# Side-chain replacements in a minibinder against a Methylovorus secreted protein

The target is a secreted protein from Methylovorus: MKHSWLSAALIAAFLAPLHSQADNSSTAAVQLIEVEDADCAINDGKLITLTNTQPQSGKVVWVDRWYLDKQTADHTKHVLDVEHPSASLGCSITRAGNQHWTIYSVTDLPG

The starting design is a 93-residue minibinder: EEITAKPDSEVTVNSNDKYPPLKLIIMEPDEEDEYFFVSFVEKVGDKYYFFEAKFLYKDDEGRKHYKLTLYERDKDGNKTEKGSLTLIVEPPQ

Modelled complex:
Amino acid sequence: MKHSWLSAALIAAFLAPLHSQADNSSTAAVQLIEVEDADCAINDGKLITLTNTQPQSGKVVWVDRWYLDKQTADHTKHVLDVEHPSASLGCSITRAGNQHWTIYSVTDLPG
Amino acid sequence: EEITAKPDSEVTVNSNDKYPPLKLIIMEPDEEDEYFFVSFVEKVGDKYYFFEAKFLYKDDEGRKHYKLTLYERDKDGNKTEKGSLTLIVEPPQ
Repeated sequence: MKHSWLSAALIAAFLAPLHSQADNSSTAAVQLIEVEDADCAINDGKLITLTNTQPQSGKVVWVDRWYLDKQTADHTKHVLDVEHPSASLGCSITRAGNQHWTIYSVTDLPG
Repeated sequence: EEITAKPDSEVTVNSNDKYPPLKLIIMEPDEEDEYFFVSFVEKVGDKYYFFEAKFLYKDDEGRKHYKLTLYERDKDGNKTEKGSLTLIVEPPQ
């Protein structure tokens, strides 16, 4: 199904080598995206956002925050739909060091 | 139990032999915002252990008092409180 795969391929332009699944899958639609932000730039960092690129298909996404490559207690849920297609997670670089997020799980919003 | 620490410091808490040592980085913001605590998790088997800090009050000497609550979290995100202690953070130098 090239058309569905092409949608996933466009999403996969951000995650291309890692998205081997079909097209409209829940995981392929959700991406961690770096955005320029004046506050984050104070420490030469970027704002990290969690984005549902297909918000008509709402998602429940859990993420973990990692600080200096060590897992923190931060384990948060984000509902990403047409009203709130993205969520800001935080700066990639803080005063105390570098941080990043990983996607723990992605599920379809019930109903 | 009670622990005193400086702002912008790293603290390791050894609550007892039952739970792993747990680490926190204390980042005291200019606006006294407690959102700058970094609490690391330790995984033992299927469970995750960590502290959460709750601000209680600032005393007459400018020290901030926090309740550190030890949680056990399962893989589904359900938390169970396992204990608590007081963390006292000195004012900035």

All structures here are computed, so read every effect on binding as a prediction rather than a measurement.

The binder's fourth strand lies along a target loop, with binder S39 and V41 making backbone hydrogen bonds to target A73 and Q71. Binder I25, V38 and F40 gather around target Y67, while binder M27 meets target A96 and binder F50 rests on target A73. Farther along, binder R73 reaches target A73 and H75, and the backbone of binder K75 bonds to target Y104.

## Step 1: M27P

M27P is predicted to be very unfavorable for binding. The methionine, in the binder's third strand, lies against target A96; with proline, the binder has no reliable placement. Proline shortens the side chain and removes a backbone NH, so the strand itself may suffer along with the contact.

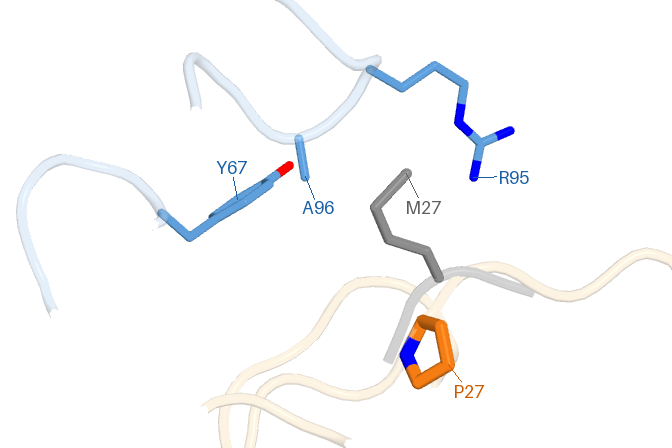
M27P near target Y67, R95 and A96, overlaid on the earlier pose, with the old side chain gray, the new one orange and target residues blue. Dashes in these pictures mark polar contacts in a single prediction; the text counts only contacts that most of the models share.

## Step 2: F40L

What F40L does to modeled binding, relative to the starting design, is reduce it sharply. In the fourth strand, phenylalanine spans target Y67, K70 and T72. Leucine keeps the last two but loses the tyrosine, probably because it is too small to bridge all three.

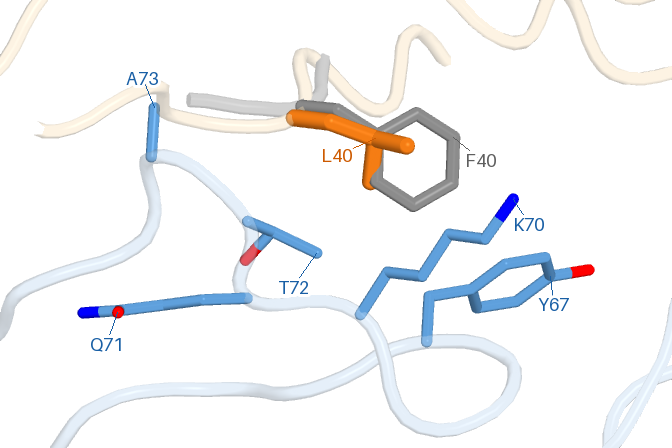
F40L beside target Y67, K70 and T72.

## Step 3: I25P

Put simply, I25P is expected to make the binder stick far less tightly. The third-strand isoleucine touches target Y67, and the proline variant cannot be positioned with confidence. As at position 27, disruption of the strand is plausible, so this says little about the isoleucine itself.

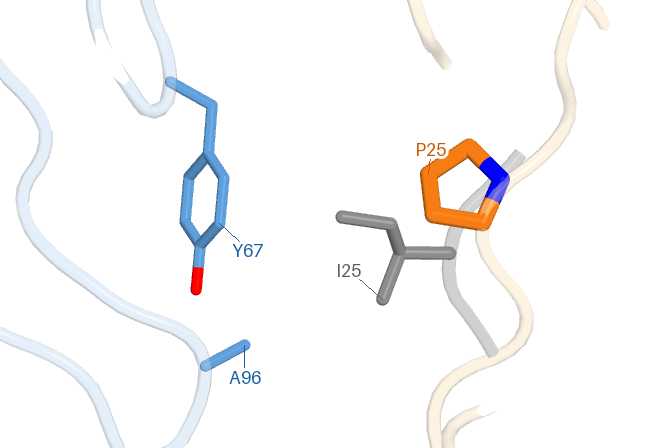
I25P near target Y67 and A96, overlaid on the earlier pose.

## Step 4: V38I

V38I is favorable for predicted binding. Both side chains sit against target Y67 from the fourth strand. Isoleucine preserves the beta branching that suits a strand, and its extra carbon may fill the space beside the ring better. The replacement is carried forward.

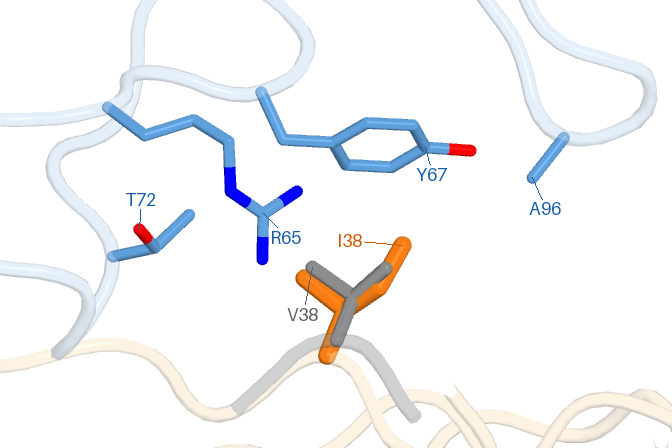
V38I among target R65, Y67, T72 and A96.

## Step 5: F40M

Relative to the best design so far, which now carries I38, F40M reduces computed binding. Methionine reaches target Y67 and T72 but gives up K70. Elsewhere, binder I38 picks up target T72, the backbone of binder K75 bonds to target H75, and binder R73 loses its bond to target A73. A flexible chain seems an imperfect substitute for the broad ring, and F40 stays.

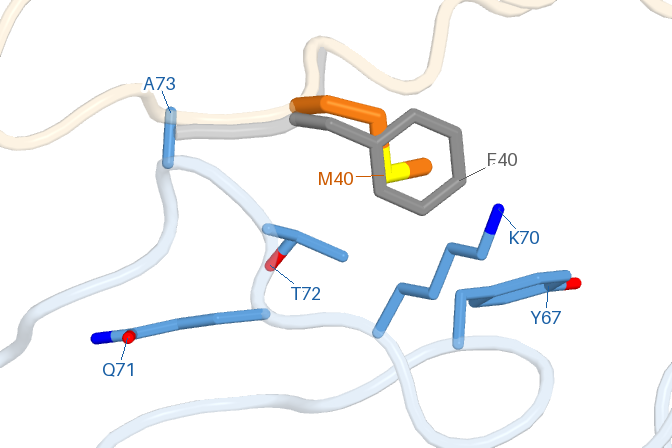
F40M beside target Y67, K70 and T72.

## Step 6: S39K

In short, S39K gives a much looser predicted hold on the target. This fourth-strand serine pairs with target A73 backbone to backbone, and the lysine variant finds no convincing pose. Lysine could make the same bond, so that contact does not explain the result.

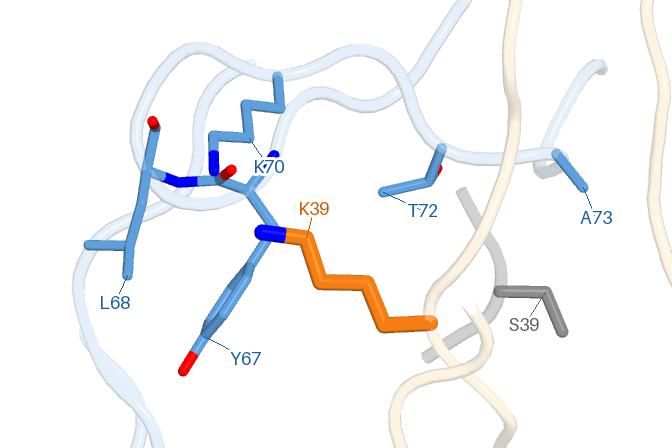
S39K near target Y67, T72 and A73, overlaid on the earlier pose.

## Step 7: R73K

R73K is strongly unfavorable for modeled binding. From the sixth strand, arginine lies against target H75 and hydrogen bonds to the backbone of target A73. With lysine, the binder's placement becomes uncertain. The charge is unchanged, which suggests that arginine's reach or flat guanidinium group matters.

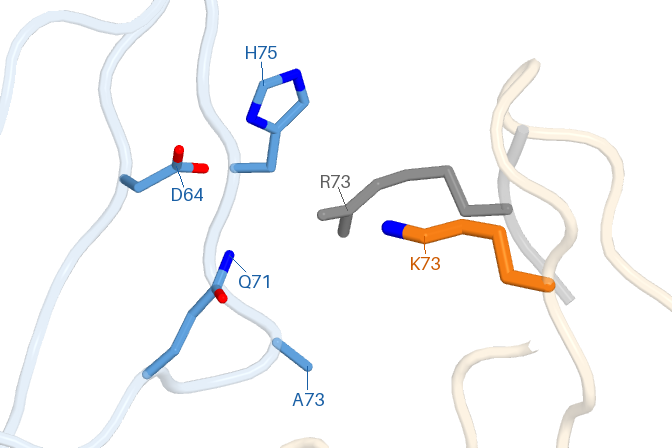
R73K with target D64, Q71, A73 and H75.

## Step 8: G77E

What G77E does to predicted binding is improve it. Glycine in the seventh strand has no consistent target contact, whereas glutamate lies against target W62 and H75 and hydrogen bonds to the histidine. These additions apparently outweigh two lost hydrogen bonds, from binder R73 to target A73 and from binder K75 to target Y104. E77 joins I38 in the best design so far.

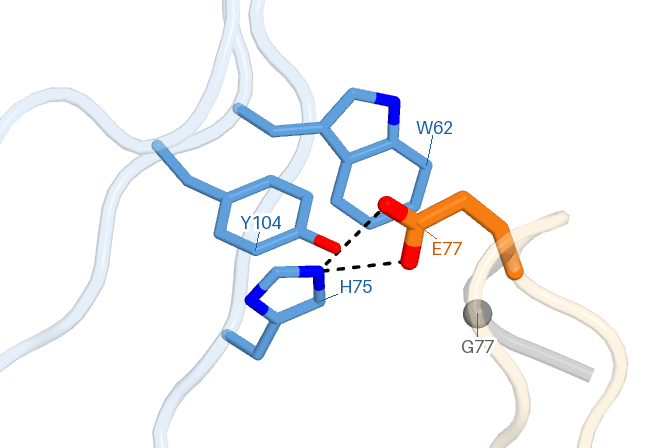
G77E with target W62, H75 and Y104.

## Step 9: M27H

Put simply, M27H makes the binder stick far less tightly in the model. Histidine fails to hold methionine's contact with target A96, finds no steady alternative, and the binder shifts on the target. A flexible nonpolar chain probably suits that alanine better than a polar ring does.

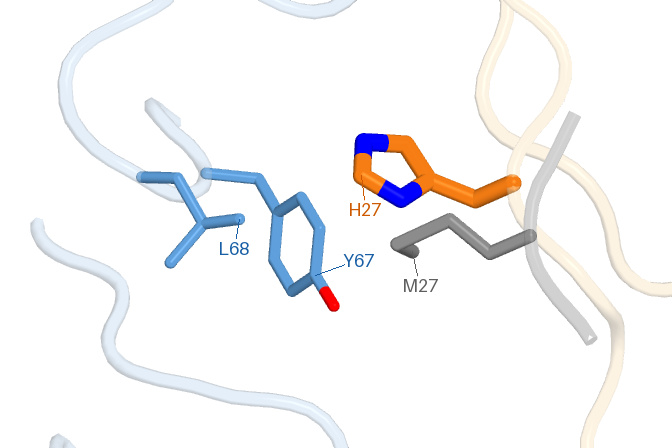
M27H near target Y67 and L68, with the old binder overlaid on the new pose.

## Step 10: S39M

S39M is about neutral for predicted binding. The backbone bond to target A73 survives. Binder R73 gains a hydrogen bond to target H75, while the backbone of binder E28 loses one to target R95. Since methionine fits, lysine's earlier trouble may lie in its charge more than its length. S39 is retained.

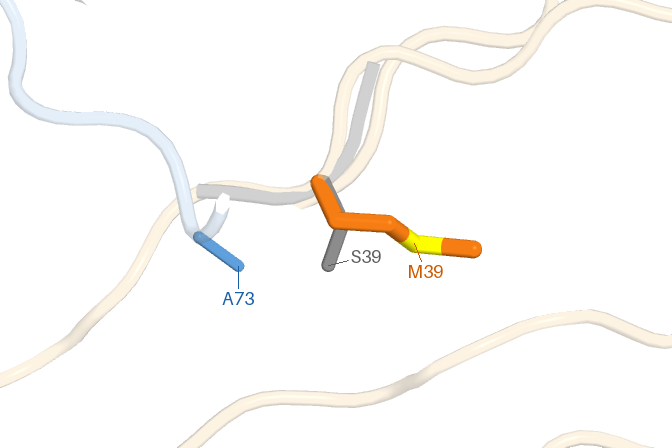
S39M beside target A73.

## Step 11: F40L

Set against the best design so far, with I38 and E77 in place, F40L greatly reduces computed binding. Leucine again holds target K70 and T72 but misses Y67. Binder K23 also ceases to sit near the like charge of target K70, but any relief from that appears too small to compensate.

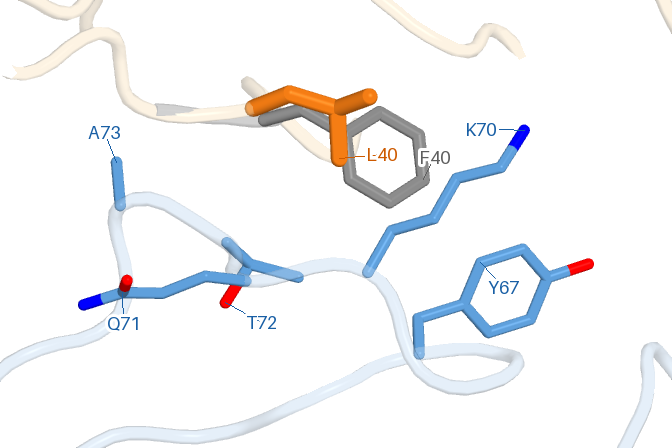
F40L with target Y67 and residues K70 through A73.

## Step 12: R73L

R73L is expected to make the binder hold on far more weakly. Arginine's contact with target H75 disappears, and leucine has no stable partner. Binder E77 also loses target W62 and H75 entirely, so the damage seems to spread across the patch. A new salt bridge between binder D8 and target R95 does not make up for it.

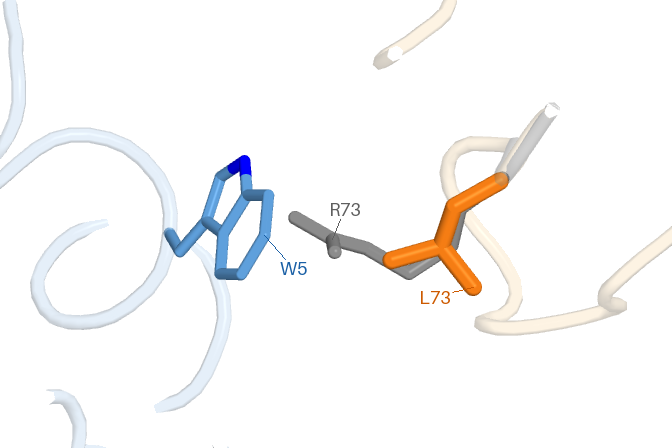
R73L and target W5, with the old binder overlaid on the new pose.

## Step 13: R73K

With E77 present, R73K is again very unfavorable for predicted binding. Lysine only grazes target H75, and binder E77 comes off target W62. Arginine already lacks its bond to target A73 in the best design so far, so its fit against the histidine is the likelier source of its advantage.

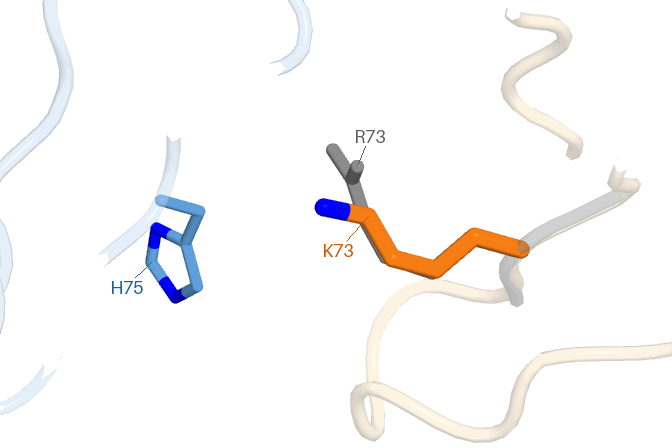
R73K and target H75, with the old binder overlaid on the new pose.

## Step 14: R73Y

What R73Y does to modeled binding is reduce it greatly. Tyrosine does not take over arginine's place on target H75, and binder E77 loses both its packing and its hydrogen bond there. A flat group alone is apparently no more sufficient than a positive charge alone.

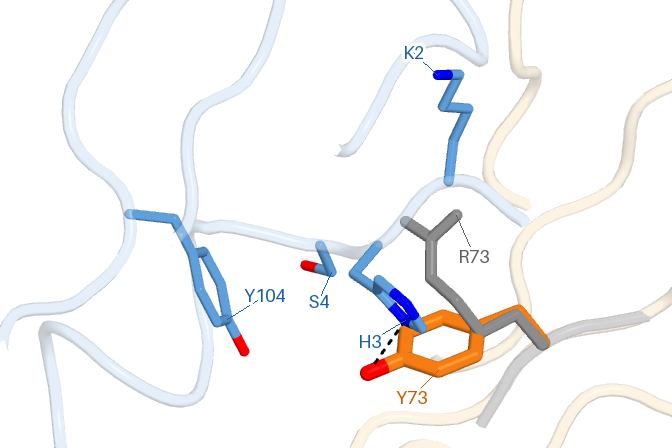
R73Y and target K2, H3, S4 and Y104, with the old binder overlaid on the new pose.

## Step 15: F50R

Put simply, F50R is predicted to loosen the binder's grip severely. The fifth-strand phenylalanine covers target A73, and the arginine variant yields no trustworthy arrangement of the complex. Placing a charge against that small nonpolar side chain is probably costly, though an effect on the binder's own sheet is also possible.

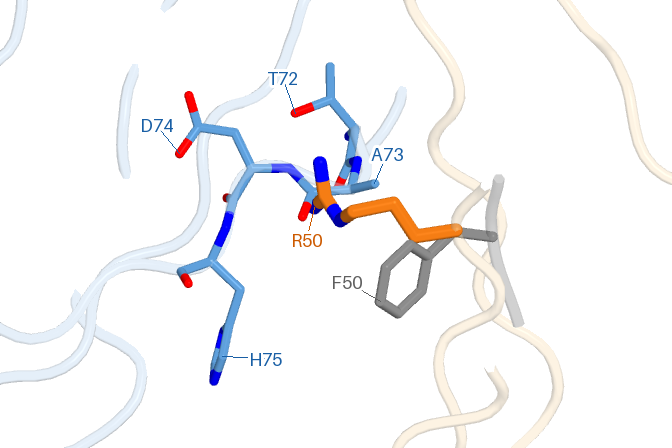
F50R near target T72, A73, D74 and H75, overlaid on the earlier pose.

## Step 16: V41A

V41A is essentially neutral for computed binding. Alanine gives up valine's packing against target Q71 and T72 but keeps the fourth strand's backbone bond to Q71. The main chain seems to supply most of what matters here. With no clear gain, V41 stays.

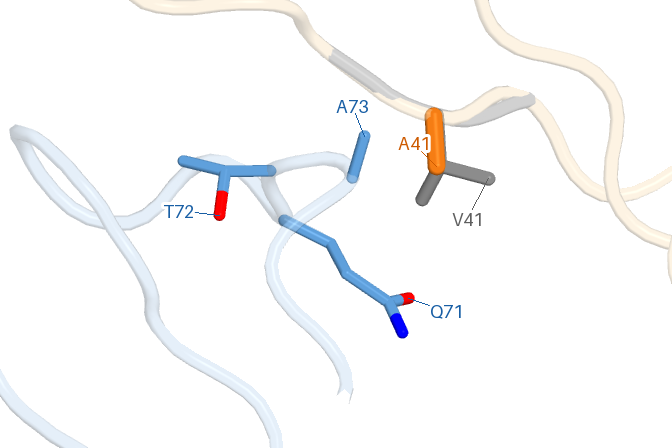
V41A beside target Q71, T72 and A73.

## The design with V38I and G77E

The best design overall carries V38I and G77E: EEITAKPDSEVTVNSNDKYPPLKLIIMEPDEEDEYFFISFVEKVGDKYYFFEAKFLYKDDEGRKHYKLTLYERDKDENKTEKGSLTLIVEPPQ

Its predicted binding is far better than that of the starting design, and its interface is modeled with confidence.

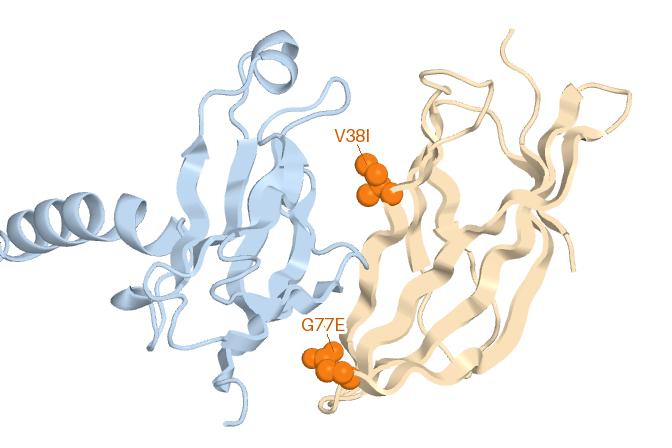
The whole final complex, with the target pale blue, the binder pale orange and the V38I and G77E side chains as orange spheres.

## What this target wants from a binder

The predictions favor a binder strand that pairs with the backbone of target Q71 and A73, surrounded by nonpolar side chains. On the binder, that means isoleucine at 38 against target Y67, phenylalanine at 40 spanning target Y67, K70 and T72, methionine at 27 on target A96, and phenylalanine at 50 on target A73. The backbone-bonding positions allow some latitude: serine or methionine at 39, and valine or alanine at 41.

Around target H75, the predictions favor binder R73 together with E77, which also reaches target W62. The arginine appears to support the glutamate, since every replacement at 73 made in its presence costs it contacts.

They argue against proline at 25 or 27 in the binder's third strand, histidine at 27, lysine at 39, arginine at 50, leucine or methionine at 40, and lysine, leucine or tyrosine at 73. Even conservative-looking replacements such as F40L and R73K carry a large predicted cost, so match the shape of these side chains as well as their chemical class.